# Redesigning a nanobody against ferrous iron transport protein A

The target, ferrous iron transport protein A from Burkholderiales: MRPEVSVPVTLDDALLRQPLQVDGIDVTGAPPEWATWLSDIGFVPGERVMLLHRAAMGGDPLVARIGLSTFALRRAEAACIQVSVPAGA

The starting nanobody, numbered sequentially: EVQLQASGGGLVQAGGSLRLSCAASGSFVDIYERAWYRQSPGKERELVAKSEDVGTYYADSVKGRFTISNDAAKNTVDLQMNSLKPEDTAVYYCNADGIIELPGHFATSDVWGQGTQVTVSS

Predicted complex (target, then binder):
């Protein structure tokens, strides 16, 4: 197995089309209500996630796939979503 | 509200070329996935070509003959079809996934165009 490119800490740092999983949500420095909102739309620990797109001007918003759903997120929202490379790839 | 309009279909002899064009009406903030599909009589719709930020996919049956491209000046996604064969005869559909701006937030939208007939005679 060859090493992959660097592993992101948050979804905002992810490479496009990199398979990832959600580790959790950290809203330090963000509105606390985003924790519930992000969890409600599907960003929960263990769920598969992938960054699909960064808008051309400023990289905001992003598009992410979470499970079978697709959401547009602001960078600040994506920065709250902690991610890692899934085990056993 | 965003709509797609496909054009450029028609009748052509085998070995000929056509260029399909797909124009978006309305305003995407950005388009992150663009595709052409086709459907022949009695068959399921199949992906022909797809363009994403990180790459392009072509069905094996069209590789080397078809090219998907974006024309930012015209806000279109095009399919250049060269070396056409009778088996390429189908209704061709364009598809786009993009970001739209709604009050206070962004959303994604998956939009399809009406089909355009391509007929390749032997």
């Amino acid at each position: 197995m060859r090493p992959e490119v660097s592993v992101p800490v948050t979804l905002d740092d992810a490479l496009l089309r990199q398979p990832l999983q959600v580790d959790g949500i950290d809203v330090t420095g963000a509105p606390p209500e985003w924790a519930t909102w992000l969890s409600d739309i599907g960003f929960v620990p263990g769920e598969r996630v992938m960054l699909l797109h960064r808008a051309a001007m400023g990289g905001d918003p992003l598009v992410a796939r979470i499970g079978l759903s697709t959401f547009a997120l602001r960078r600040a929202e994506a920065a709250c979503i902690q991610v890692s490379v899934p085990a056993g790839a | 509200e965003v709509q797609l309009q496909a054009s450029g279909g028609g009748l052509v002899q085998a070995g000929g070329s056509l260029r399909l064009s797909c124009a978006a009406s309305g305003s995407f903030v950005d388009i992150y996935e663009r595709a052409w599909y086709r459907q022949s009589p009695g068959k399921e719709r199949e992906l022909v070509a797809k363009s994403e930020d990180v790459g392009t996919y072509y069905a094996d049956s069209v590789k080397g003959r078809f090219t998907i491209s974006n024309d930012a000046a015209k806000n279109t996604v095009d399919l250049q079809m060269n070396s056409l064969k009778p088996e390429d005869t189908a209704v061709y559909y364009c598809n786009a996934d993009g970001i739209i701006e709604l009050p206070g937030h962004f959303a994604t939208s998956d939009v399809w165009g009406q089909g355009t007939q391509v007929t390749v005679s032997s």

All structures and binding effects here are computed, not measured.

## E33I and D53P

The binder's E33 forms a salt bridge with target R17, while its D53 packs against target L16 and H53 and hydrogen-bonds to the histidine. Swapping in E33I and D53P is predicted to leave a much weaker binder. No reliable pose emerges, perhaps because neither replacement can make those polar bonds.

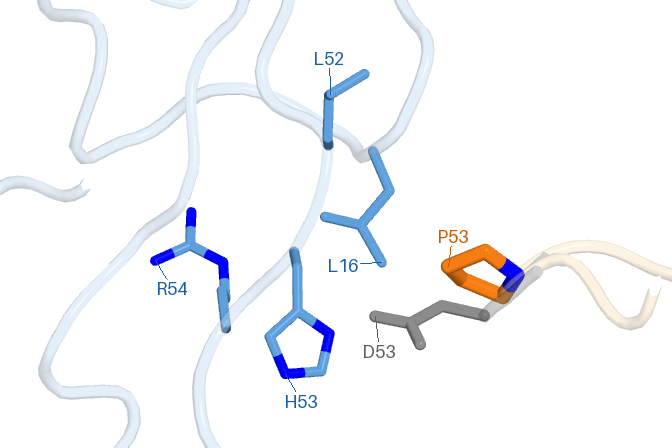
D53P overlaid on the parent's pose near target L16 and H53, with the old side chain gray, the new one orange and target residues blue. Dashes in these pictures mark polar contacts in a single prediction; only those that persist from model to model count as bonds in the text.

## H105Y and F106Y

In the binder's CDR3 loop, H105 grazes target R74, and F106 rests on target P61 and R74. It would seem that two tyrosines leave predicted affinity about where it was. Y106 adds contact with target D60 and the binder's G104 backbone bonds to R74, but binder D30 loses a hydrogen bond to target A56. The parent sequence stays.

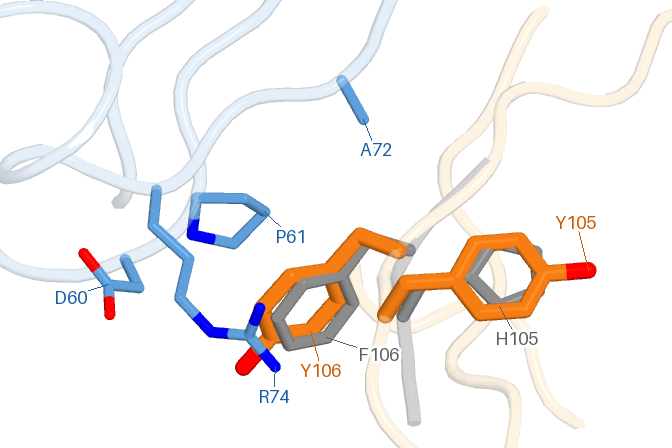
F106Y and H105Y beside target D60, P61 and R74.

## E52D and H105R

Binder E52 makes a salt bridge with target R17, and H105 only brushes target R74. With E52D and H105R present, the modelled hold tightens, and this becomes the parent sequence. D52 keeps the bridge, R105 remains peripheral, and the binder's G104 backbone bonds to R74. That bond also appeared with the tyrosines, so it may not explain the gain.

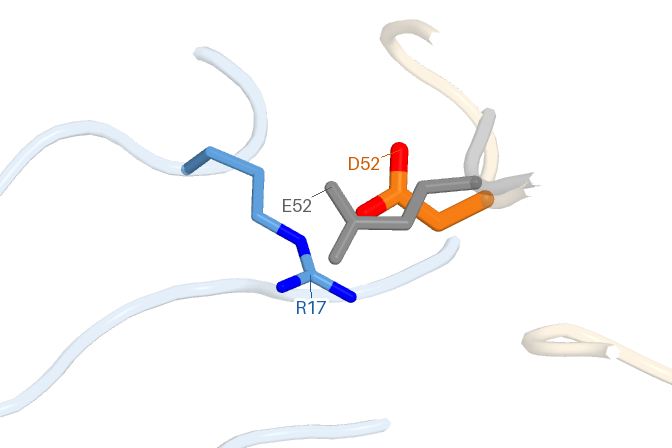
E52D next to target R17.

## Y32W and S109G

Binder Y32 lies against target H53 and V63, while S109 has no lasting contact. The predicted effect of Y32W with S109G is a far looser hold. The model finds no dependable pose. Tryptophan may be too bulky here, or glycine may make CDR3 too flexible.

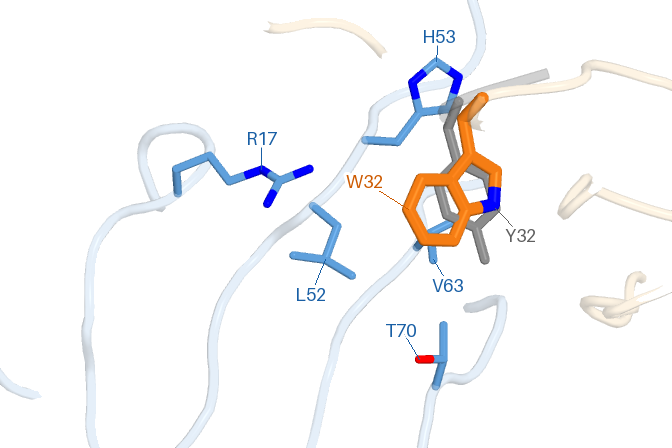
Y32W among target H53, V63 and T70.

## D30E and T108V

Binder D30 hydrogen-bonds to target H53, and T108 sits on target V63 and A72. The D30E and T108V variant should bind more tightly than the parent sequence, according to the model, and both changes carry forward. The longer E30 keeps the H53 bond while reaching target A55 and the A56 backbone. V108 adds target T70, and trading a hydroxyl for a methyl probably suits this largely nonpolar strand surface.

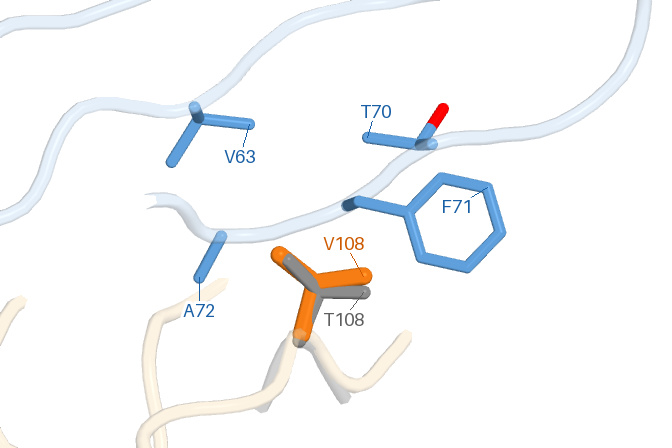
T108V against target V63, T70 and A72.

## Y32Q and D53Y

The binder's Y32 and D53 both touch target H53, and also reach V63 and L16 respectively. Compared with the parent sequence, Y32Q with D53Y is predicted to reduce affinity sharply. No convincing complex forms, plausibly because the histidine loses both an aromatic neighbor and an acidic partner.

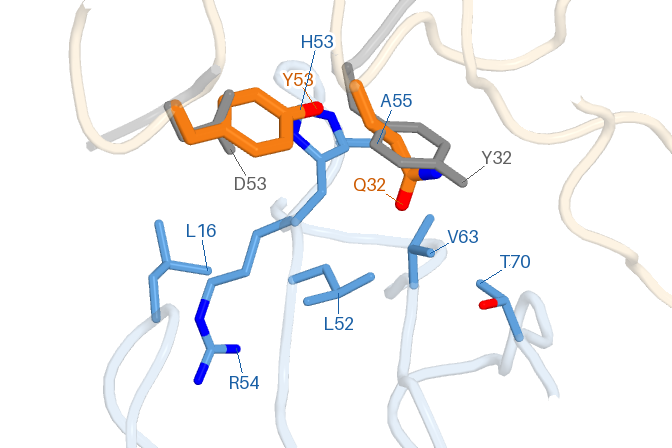
D53Y and Y32Q overlaid on the parent's pose around target L16, H53 and V63.

## V54W and V108D

Binder V54 leans on target R17, and V108 covers target V63, T70 and A72. Swapping in V54W and V108D gives a much weaker predicted binder. The pose is uncertain. Burying a charge against V63 and A72 is probably costly, though the tryptophan could also crowd R17.

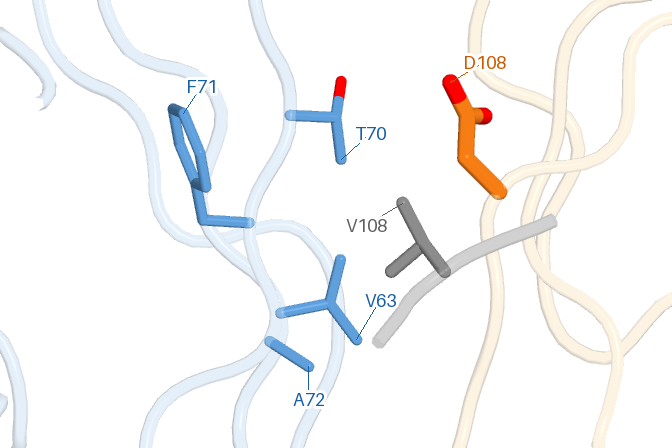
V108D facing target V63, T70 and A72.

## Y32K and D53A

Binder Y32 packs on target H53 and V63, and D53 contacts target L16 and H53. It would seem that Y32K with D53A leaves computed affinity far lower. There is no trustworthy pose. Lysine is likely a poor substitute for a flat ring, and alanine's side chain cannot hydrogen-bond.

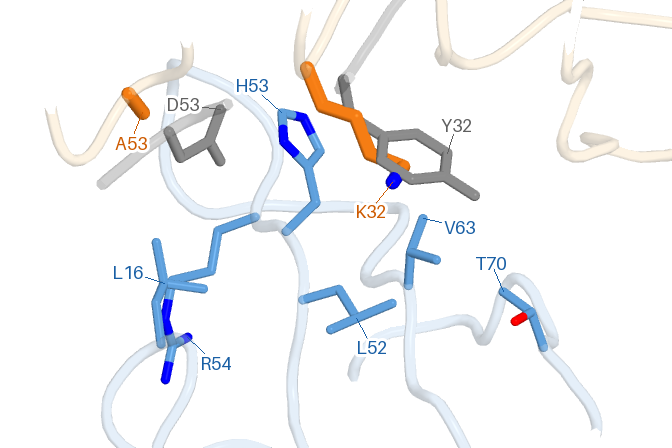
Y32K and D53A near target L16, H53 and V63.

## D53E and R105K

Binder D53 both packs on and bonds to target H53, while R105 skims target R74. With D53E and R105K in place, the hold is expected to loosen. E53 keeps the hydrogen bond and its contact with target L16 but stops packing on H53, and the binder's G104 loses its bond to R74. Preserving charge is apparently not enough.

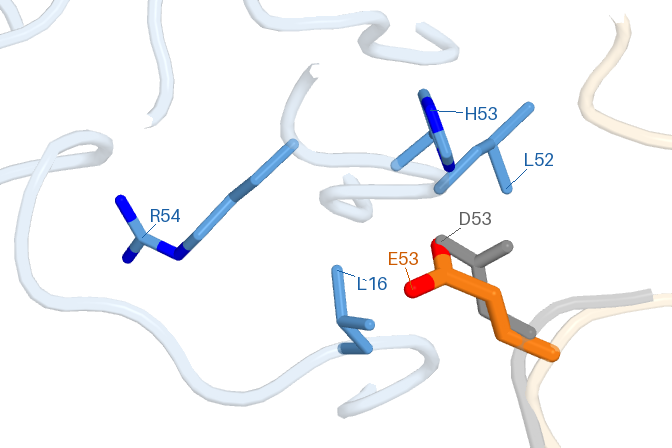
D53E beside target L16 and H53.

## D52E and F106M

Binder D52 packs and forms a salt bridge with target R17, and F106 rests on target P61. The modelled effect of D52E with F106M is a looser hold. E52 keeps the bridge without the packing, M106 still meets P61, and the G104 bond to target R74 disappears. The shorter acid may fit better, though methionine could share the blame.

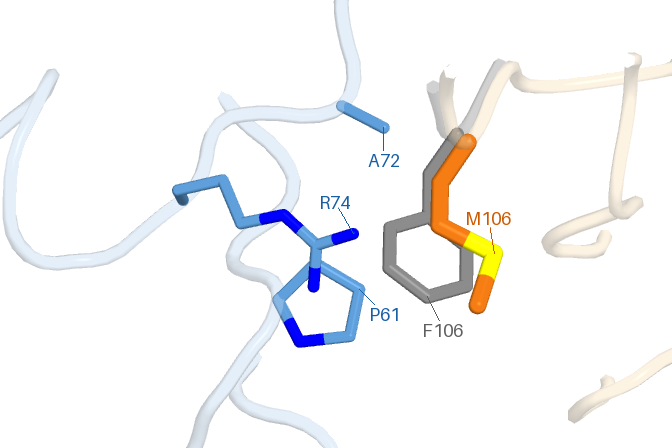
F106M near target P61, A72 and R74.

## D53P and F106L

Binder D53 sits against target L16 and H53, and F106 against target P61. In the model, the D53P and F106L variant should bind far less tightly than the parent sequence. As with the earlier D53P variant, no pose is reliable. Proline removes the carboxylate and may distort CDR2.

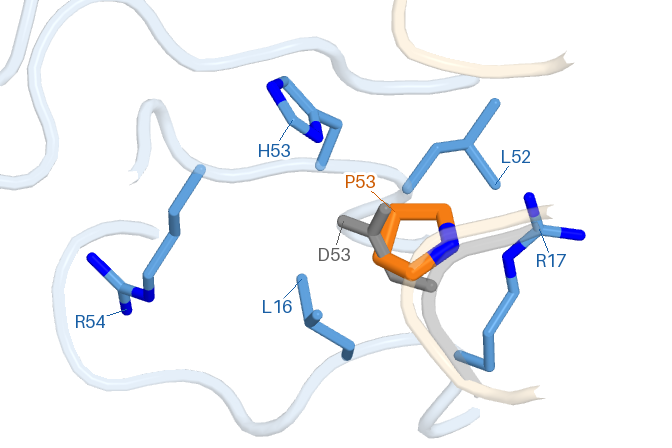
D53P near target L16, R17 and H53.

## F106G and V108I

Binder F106 covers target P61, and V108 touches target V63, T70 and A72. F106G with V108I is predicted to reduce affinity greatly. G106 gives up P61 and only grazes A72, while I108 loses T70. Binder R105 gains contact with target W37 and a salt bridge to E77, which apparently cannot offset the lost packing.

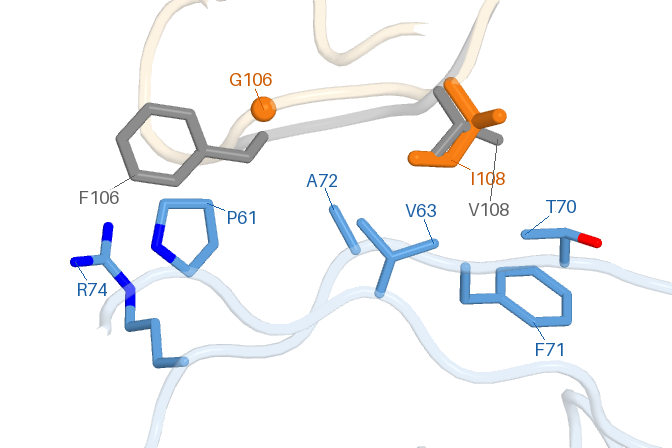
V108I and F106G over target P61, V63, T70 and A72.

## D53N and R105M

Binder D53 nestles against target L16 and H53, and R105 lies just within reach of target R74. Swapping in D53N and R105M is expected to leave a weaker binder. N53 still hydrogen-bonds to H53 but packs on neither residue, and M105 stays marginal. The hydrogen bond alone may be insufficient.

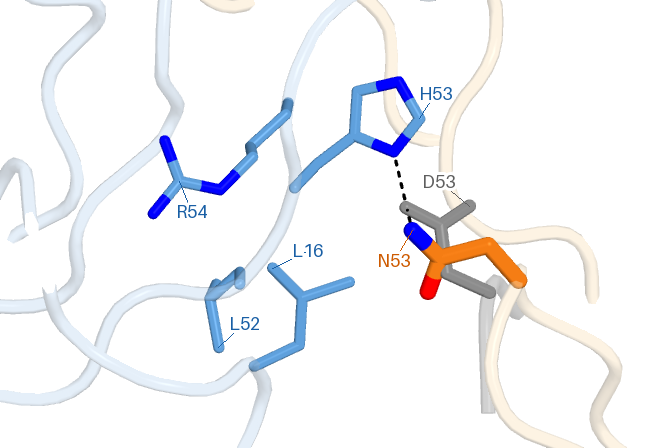
D53N beside target L16 and H53.

## G98A and F106P

Binder G98 makes no consistent contact, and F106 lies on target P61. It would seem that G98A with F106P leaves predicted affinity higher, making this the parent sequence. P106 packs on target P61, A72 and R74. Binder R105 now meets target W37 and bonds to the A72 backbone, despite nearing R74's like charge. A98 stays off the target, but both changes restrict the backbone and may steady CDR3.

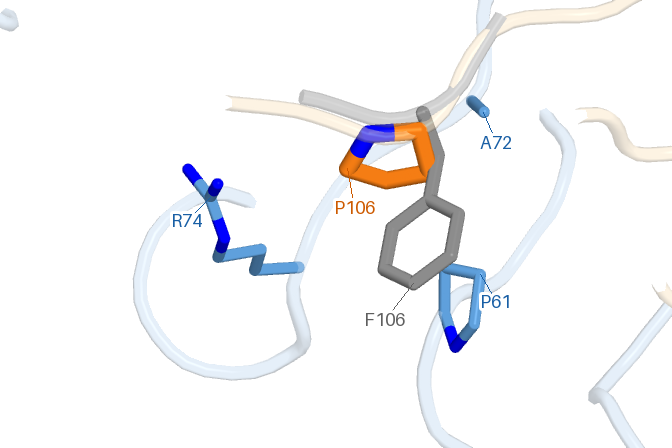
F106P against target P61, A72 and R74.

## D53Y and V54L

Binder D53 engages target L16 and H53, next to V54 on target R17. With D53Y and V54L present, the computed hold loosens. Both new residues pack on L16, and L54 keeps R17, but Y53 loses H53 entirely. Extra nonpolar contact seems not to replace that interaction.

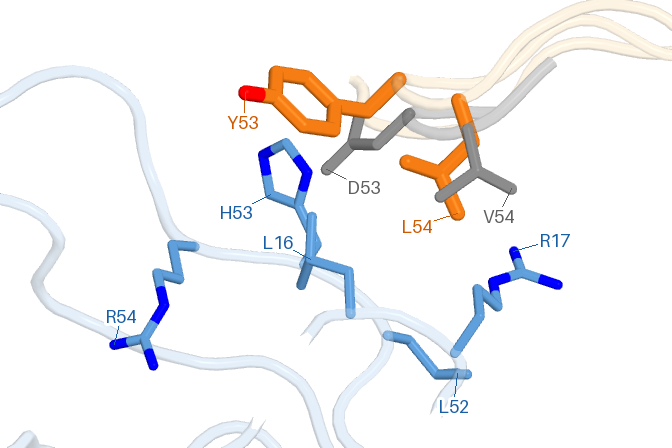
D53Y and V54L around target L16, R17 and H53.

## Y32L and G104D

Binder Y32 spans target H53 and V63, and the G104 backbone bonds to target R74. The predicted effect of Y32L with G104D is a much looser hold. L32 loses V63, and D104 makes no stable contact. Binder E33 and D52 lose their salt bridges to target R17, while D53 leaves L16 to pair with R17 and E101 pairs with R74. The reshuffling suggests that the binder has shifted.

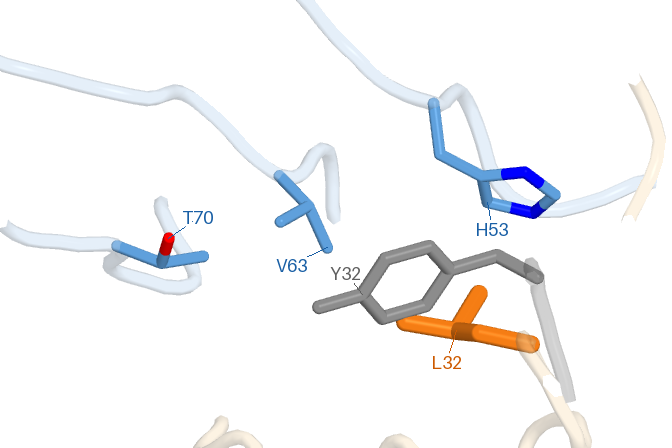
Y32L near target H53, V63 and T70.

## D53F and G104S

Binder D53 contacts target L16 and bonds to H53, while G104 bonds to target R74. The D53F and G104S variant should, by prediction, bind less tightly than the parent sequence. S104 preserves the backbone bond. F53 packs on H53 but loses the hydrogen bond and L16, making it the likelier cause.

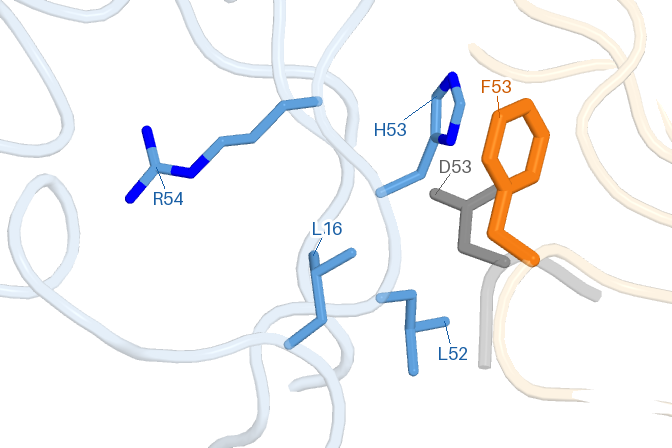
D53F beside target L16 and H53.

## What this target wants

The best design carries D30E, E52D, G98A, H105R, F106P and T108V. It is predicted to bind far better than the starting nanobody, with a confidently modelled interface.

Its sequence: EVQLQASGGGLVQAGGSLRLSCAASGSFVEIYERAWYRQSPGKERELVAKSDDVGTYYADSVKGRFTISNDAAKNTVDLQMNSLKPEDTAVYYCNADAIIELPGRPAVSDVWGQGTQVTVSS

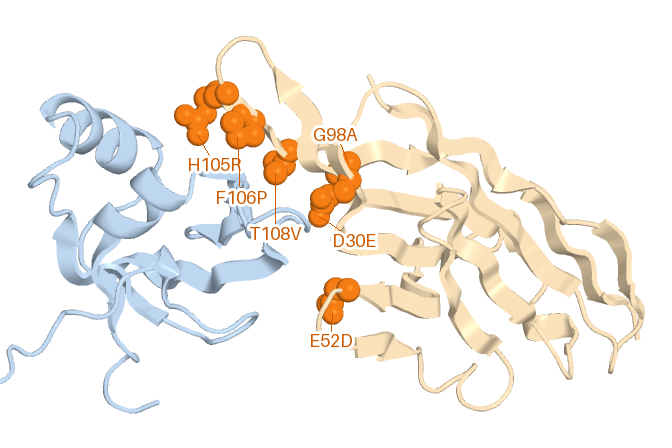
The final complex, with the target pale blue, the binder pale orange and changed side chains as orange spheres.

Changes came in pairs, so preferences at single positions are inferences. Around target R17 and H53, the predictions favor acids on the binder: E33 and D52 for the arginine, E30 and D53 for the histidine. Fit appears to matter alongside charge, since every variant replacing D53 falls behind, even with glutamate or asparagine. Every variant replacing Y32, whose ring spans target H53 and V63, falls far behind.

Across target P61, V63, T70 and A72, the predictions favor nonpolar packing from binder I99, P106 and V108, perhaps helped by a stiffer CDR3. At the edge, the binder's G104 backbone bonds to target R74, and R105 reaches target W37 and forms a salt bridge with E77.

The predictions argue against disturbing binder Y32 or D53, placing a charge at 108, or stripping position 106 down to glycine. New salt bridges do not appear to make up for lost packing.